The target is an ATP-binding protein from Actinomycetota.

Target sequence: MTHSHIAFSRSITVQPDTSQLYEVRRFVESVAADATLDSERTFDLMVAVSEACANAVEHSGSPGLPVKVKAACRGGRLVIQICDYGGFRLPSTANGFQRDHRGLGLPLMVALMDEVRIAKLSGGGTKVTLSVKLPAPALC

Starting minibinder sequence: EEEYIIIRKEPFLSLLKKLVEIAKEEKDEEKVIDKLEKIIKKPYKDNPNIFKIMASIMDFFISLIKNQ

A model of the two together, with the target as the first chain:
């Protein structure tokens, strides 16, 4: 049996409100620990996920539409996907964004993660994908 | 599902370093914005949605730098 990283895929579904952010944070802390992500990168991941979830809550103007958080660990990366099913929303142009800097964590996510992807879901909604590289396995 | 934008840390950090140097050197905000638009236009000119997003991100960081 090799001592390579354990491959896994897990998800949690939460209602789009701030009381649920604690459960998302616990979920992400657990998957980061299982992926052996160090504490500094785990903190960065928690910050980025919190921003993505805050955006998902804001985008879910429709009542009762849940936010899905998926985590996958494989190939030396930990990947977190945050899906909302409201409407697809992107940061406005610089002029619109300059009037209100709050509520957009995209710059922060980009600064903290190794890769950020944004996709439009076919049924409407937004998927934000946050990736961090894992350290090389010490045993290999 | 339609992938809209991919932003990788290393190219972003390289661009951010240029932004900081330009913002420290140039006091005229319009000239700073003009220089930065030229820098991000080259790698993203063929995707106007990515260009808008990158411009918005850079504008956010310029605002932080100028306000301390």
């Amino acid at each position: 049996m090799t001592h390579s990283h354990i491959a896994f895929s897990r998800s949690i579904t939460v209602q789009p409100d701030t009381s649920q952010l604690y459960e998302v944070r616990r979920f992400v802390e657990s998957v980061a620990a299982d992926a052996t992500l160090d504490s500094e990168r785990t903190f960065d991941l928690m910050v980025a996920v919190s921003e993505a979830c805050a955006n998902a809550v804001e985008h879910s103007g429709s009542p009762g539409l849940p936010v899905k958080v998926k985590a996958a660990c494989r190939g030396g990366r930990l990947v977190i996907q945050i899906c909302d099913y409201g409407g697809f929303r992107l940061p406005s142009t610089a002029n619109g964004f300059q009037r209100d800097h709050r509520g957009l964590g995209l710059p922060l996510m980009v600064a903290l993660m190794d890769e950020v992807r944004i996709a439009k879901l076919s049924g409407g909604g937004t998927k934000v994908t946050l990736s961090v590289k894992l350290p090389a396995p010490a045993l290999c | 599902e339609e992938e809209y934008i991919i932003i990788r840390k290393e190219p972003f950090l390289s661009l951010l370093k240029k932004l900081v140097e330009i913002a420290k050197e140039e006091k005229d905000e319009e000239k700073v914005i003009d220089k930065l638009e030229k820098i991000i236009k080259k790698p993203y000119k063929d995707n106007p949605n990515i260009f808008k997003i990158m411009a918005s991100i850079m504008d956010f960081f310029i605002s932080l730098i100028k306000n301390q």

All structures and binding effects described here are computed, and only experiments could confirm them.

The first step introduces p.Ile53Val into helix 3 of the binder. The starting design cannot be placed reliably on the target, so Ile53 has no assignable partners. The predicted effect is positive, and the variant becomes the reference, the best design so far and the basis for further mutations. Val53 rests against target Leu106. Being one carbon smaller, valine may let the helix settle against this hydrophobic patch.

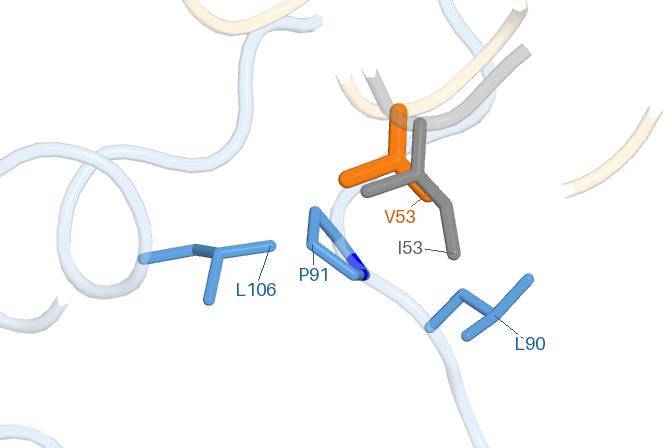
The site of p.Ile53Val with target Leu90, Pro91 and Leu106; the old side chain is gray, the new one orange and the target residues blue. Here and below, any dashes link polar atoms that lie close in one sampled model; a bond that most other predictions lack is treated as absent in the text.

Next comes p.Ile7Trp in strand 1, where binder Ile7 touches target Val110 and shares a backbone hydrogen bond with Val116. The predicted effect is strongly negative, and the reference stands. The variant has no dependable placement on the target. Probably the bulky indole cannot fit while the two strands stay close enough to pair.

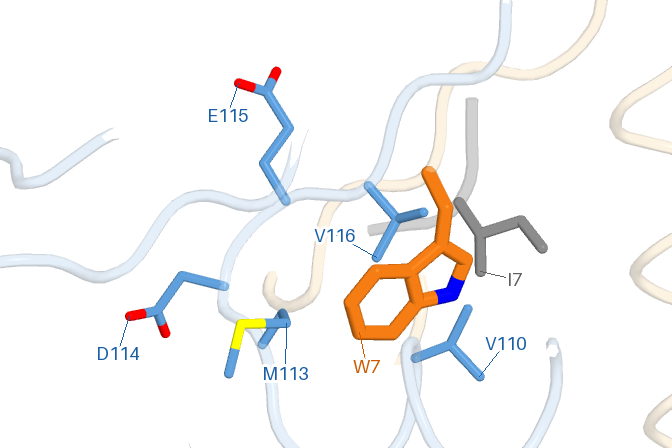
The mutation p.Ile7Trp beside target Val110 and Met113 through Val116.

The third step combines p.Glu3Phe and p.Ser63Phe. Binder Glu3, in strand 1, forms a salt bridge with target Arg117, while Ser63, in helix 3, has no consistent partner. Together they have a positive predicted effect, and both enter the reference. Phe3 lies against target Phe88 and Lys120 and makes a backbone hydrogen bond to the latter; Phe63 meets target His101. Nearby, binder Glu2 gains target Ser122, and binder Tyr4 exchanges target Phe88 and Ile118 for Ala119. Burial of aromatic surface plausibly outweighs the lost interactions, but neither mutation can be credited alone.

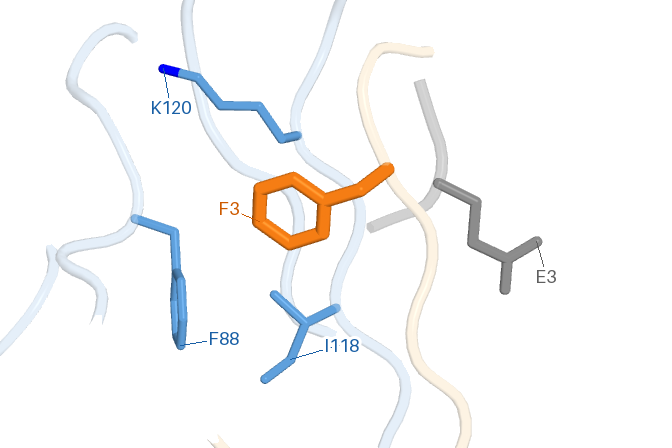
The mutation p.Glu3Phe with target Phe88, Ile118 and Lys120, the old binder superimposed on the new arrangement.

In the binder's N-terminal loop, p.Glu2Gln neutralizes a residue that leans on target Ser122. The predicted effect is neutral, so Glu2 stays. Gln2 only grazes target Lys120, and the exchange suggests that the negative charge here contributes little.

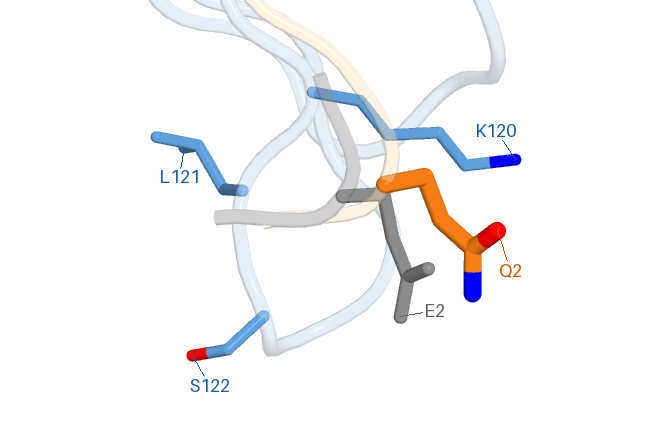
A view of p.Glu2Gln with target Lys120, Leu121 and Ser122.

With p.Ala55Ile, a larger side chain replaces a helix 3 methyl group that sits against target Gly96 and Phe97. The predicted effect is negative, and alanine is retained. Ile55 finds no lasting contact, while the distant binder Phe3 loses target Phe88 and its backbone bond to Lys120. A branched residue may be too large to nestle against the target loop, disturbing the fit elsewhere.

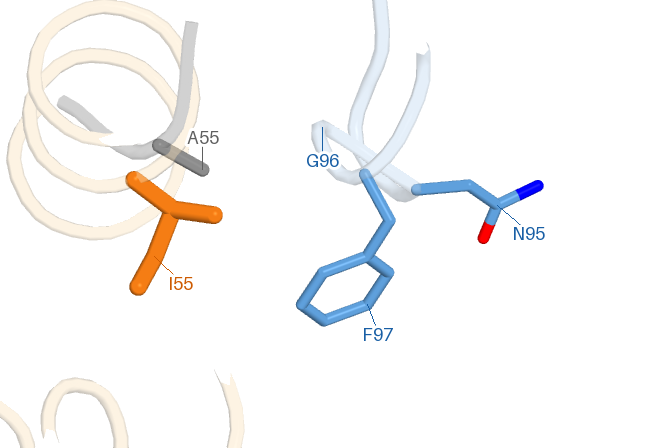
The mutation p.Ala55Ile beside target Asn95, Gly96 and Phe97.

The sixth step, p.Lys9Tyr, alters the start of helix 1. Binder Lys9 touches target Asp114 and bonds to it backbone to backbone, but also lies near the like-charged target Arg41. The result is a strongly negative predicted effect, and the mutation is dropped. No reliable complex emerges. Any relief from repulsion seems to matter less than losing lysine's flexible, positive side chain next to the aspartate.

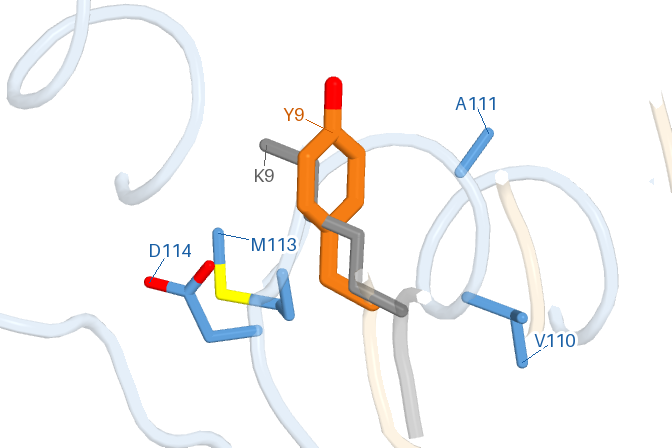
The site of p.Lys9Tyr with target Val110, Ala111, Met113 and Asp114.

Back in strand 1, p.Ile6Leu changes a residue lying across target Glu115 and Arg117. Predicted binding is essentially unchanged, and the reference keeps Ile6. Leu6 has the same partners, and additions elsewhere, including a salt bridge from binder Glu2 to target Lys120, bring no net benefit. Either isomer can apparently cover the aliphatic stems of these charged side chains.

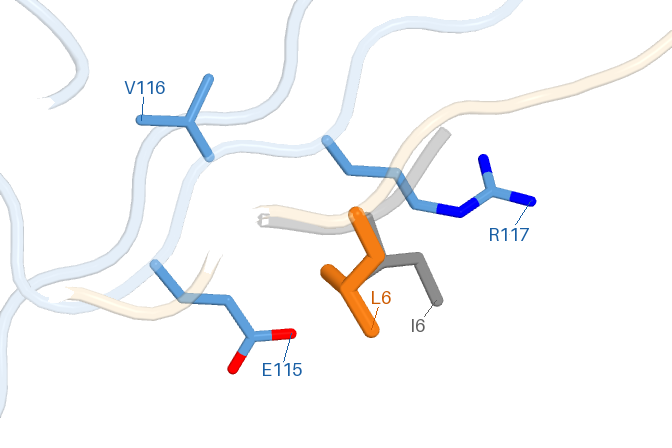
A view of p.Ile6Leu with target Glu115, Val116 and Arg117.

The mutation p.Ile57Lys replaces a helix 3 residue in contact with target Leu106 and Val110. Its predicted effect is strongly negative, so Ile57 remains. The binder can no longer be positioned with confidence. The likely cause is the cost of stripping water from a charged amine to set it against a nonpolar surface.

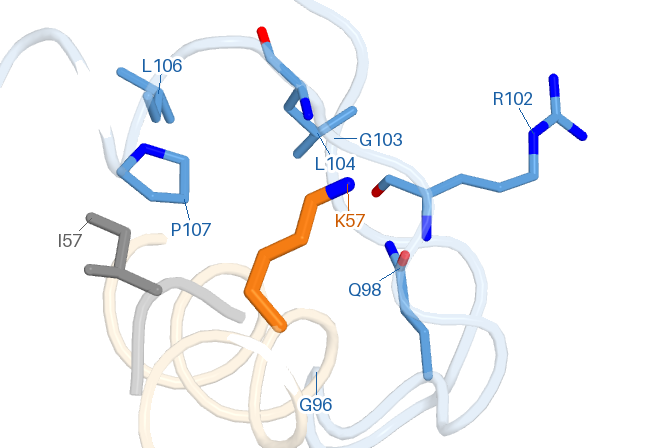
The p.Ile57Lys variant superimposed on the earlier arrangement, with target residues including Leu104, Leu106 and Pro107.

At the binder's tip, p.Glu1Gln changes a residue that only brushes target Lys120 and Ser122. The predicted effect is neutral, leaving the reference as it is. Gln1 makes similarly faint contact along target Ala119 through Ser122, as might be expected of a loosely held terminus.

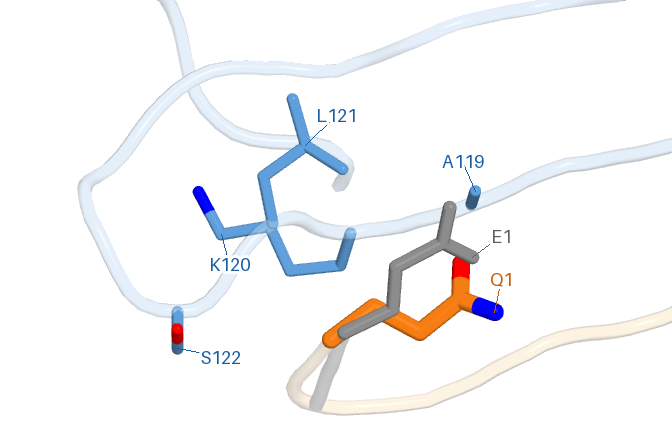
The mutation p.Glu1Gln beside target Ala119 through Ser122.

The tenth step is p.Asn49Met, in helix 3, where the asparagine touches target Leu90. Here the predicted effect is negative, and the mutation is set aside. Met49 reaches target Phe88 as well as Leu90, but the binder shifts, its Ile33 leaving target Phe97 and its Ser56 leaving target Pro91. Although other contacts form, the longer side chain seems to gain local packing at the expense of the overall fit.

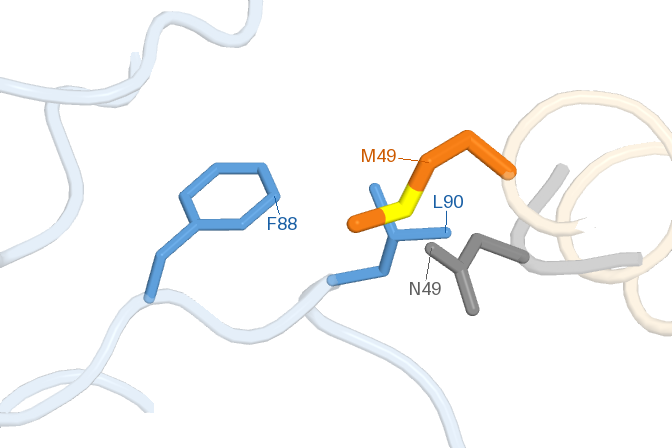
The site of p.Asn49Met with target Phe88 and Leu90.

Binder Ala55, lying against target Gly96 and Phe97, is then changed by p.Ala55Asp. The predicted effect is negative, and alanine again stays. Asp55 has no stable partner, and the binder moves, separating its Phe3 from target Phe88 and its Ile33 from target Phe97. Since both a hydrophobic and a charged replacement lose the loop contact, small size is probably what matters.

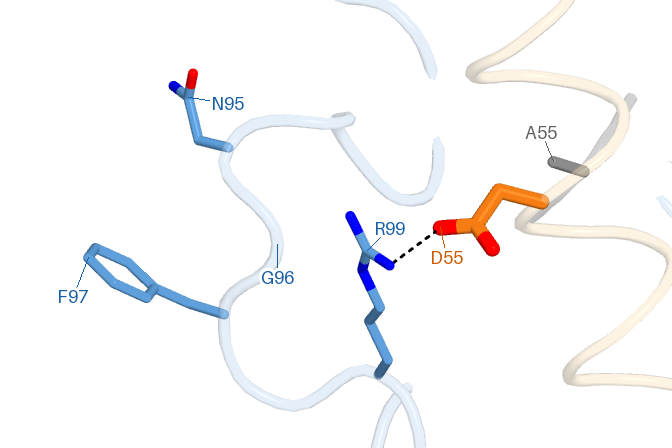
A view of p.Ala55Asp with target Asn95, Gly96, Phe97 and Arg99.

A charge reversal, p.Arg8Glu, follows in strand 1. Binder Arg8 rests on target Glu115 and forms a salt bridge with it, while sitting near the positive target Arg117. The reversal has a negative predicted effect and is not adopted. Glu8 still touches Glu115, but now acid faces acid. Attraction to Glu115 appears to be worth more than relief from Arg117.

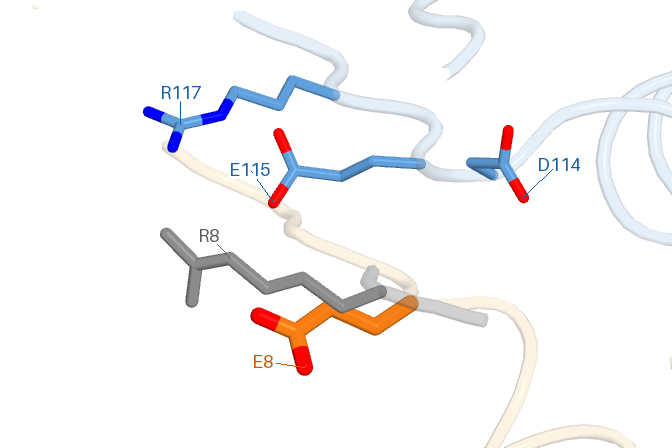
The mutation p.Arg8Glu beside target Asp114, Glu115 and Arg117.

In the thirteenth step, p.Lys9Gln replaces the binder lysine that adjoins target Asp114 near Arg41. The predicted effect is strongly negative, and Lys9 is kept. Gln9 preserves the contact and backbone bond with Asp114, touches target Met113 and hydrogen-bonds to the backbone of target Ala111. Yet the binder shifts, and its Phe3 and Ile33 lose their packing against target Lys120 and Phe97, respectively. Both uncharged replacements fare poorly, hinting that lysine's charge helps orient the binder, although no salt bridge is seen.

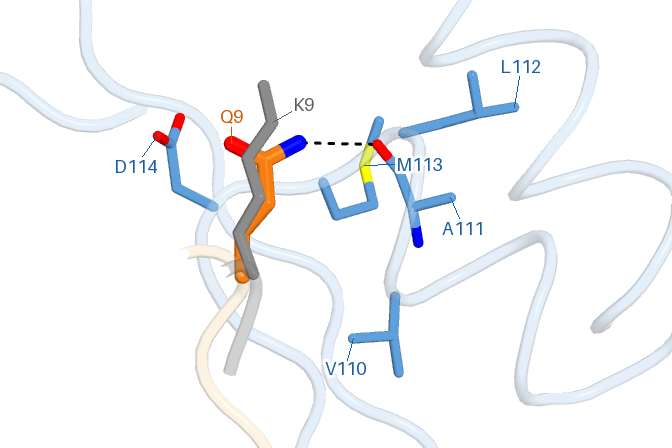
The site of p.Lys9Gln with target Val110 through Asp114.

The mutation p.Tyr4Asp changes a strand 1 residue that hydrogen-bonds to target Arg117 and touches Ala119. Its predicted effect is positive, and it joins the reference. Asp4 forms a salt bridge with Arg117, the close approach of binder Arg8 to that arginine disappears, and binder Leu36 gains target Phe97. A carboxylate probably complements the guanidinium group better than a phenol does.

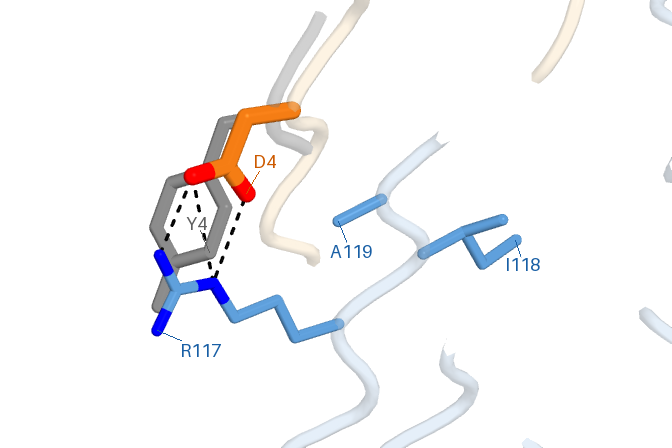
A view of p.Tyr4Asp with target Arg117, Ile118 and Ala119.

One position along, p.Ile5Val shortens a residue whose backbone pairs with target Ile118. A positive predicted effect makes this variant the reference. Val5 keeps the same bond, so local contacts do not explain the gain. Farther away, binder Glu30 forms a salt bridge with target Arg99, binder Glu37 hydrogen-bonds to target Asn95, and binder Lys52 meets target Gly96. The smaller residue may allow the helices to settle differently.

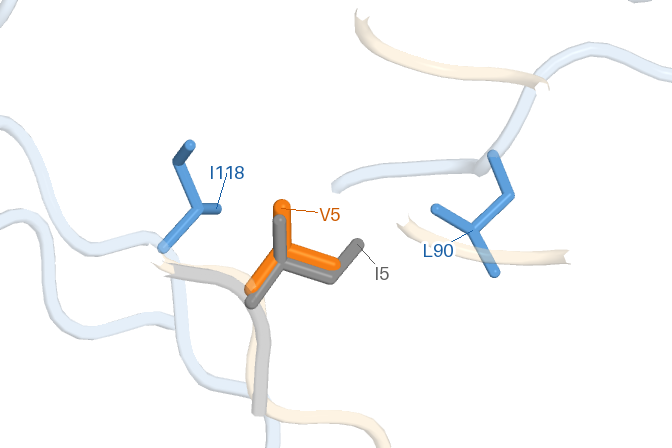
The mutation p.Ile5Val beside target Leu90 and Ile118.

The sixteenth step pairs p.Ile7Phe with p.Ile62Met. Binder Ile7 touches target Val110 and pairs with the Val116 backbone; binder Ile62, in helix 3, rests on target Phe97. The combined predicted effect is strongly negative, and neither is kept. Phe7 retains both partners, whereas Met62 has no persistent contact; binder Arg8 also loses its packing against target Glu115, and binder Glu37 its bond to target Asn95. Crowding at position 7, poorer coverage of Phe97, or both could be responsible.

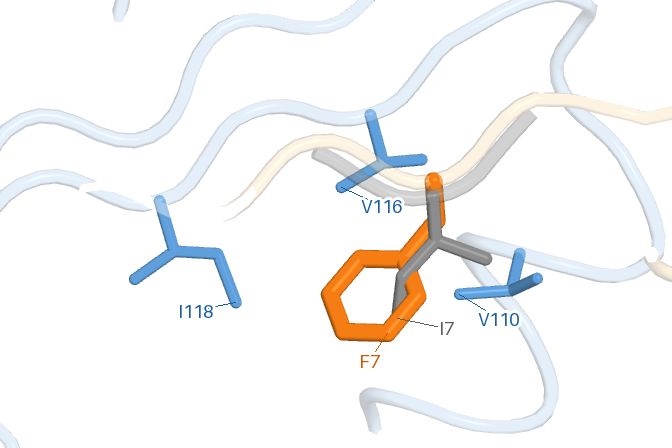
The site of p.Ile7Phe with target Val110, Val116 and Ile118.

The best design is the reference from the fifteenth step, carrying p.Glu3Phe, p.Tyr4Asp, p.Ile5Val, p.Ile53Val and p.Ser63Phe. Relative to the start, the predicted effect is strongly positive, and the interface is modelled with confidence.

Final sequence: EEFDVIIRKEPFLSLLKKLVEIAKEEKDEEKVIDKLEKIIKKPYKDNPNIFKVMASIMDFFIFLIKNQ

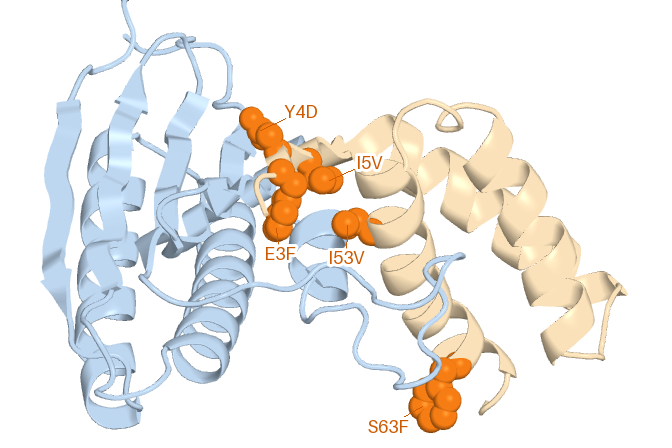
The whole final complex, with the target pale blue, the binder pale orange and side chains that differ from the start as orange spheres.

For this target, the predictions favor a binder strand whose backbone, at positions 3, 5, 7 and the adjoining 9, pairs with target Lys120, Ile118, Val116 and Asp114. Along it, they prefer an acid at 4 for target Arg117, arginine at 8 for target Glu115, lysine at 9, and the compact Val5 and Ile7. Position 6 accepts isoleucine or leucine, and either N-terminal glutamate can give way to glutamine. Phenylalanines at 3 and 63, meeting target Phe88 and His101, are supported only as a pair.

On the helices, the favored design sets aliphatic Val53 and Ile57 against target Leu104, Leu106 and Val110, and keeps a small Ala55 beside target Gly96. Binder Ile33, Leu36 and Ile62 surround target Phe97, while binder Glu29, Glu30 and Asp59 complement target Arg99. The predictions disfavor tryptophan at 7, an acid at 8, uncharged replacements at 9, methionine at 49, larger residues at 55 and lysine at 57. An added local contact is not expected to help when it displaces the rest of the interface.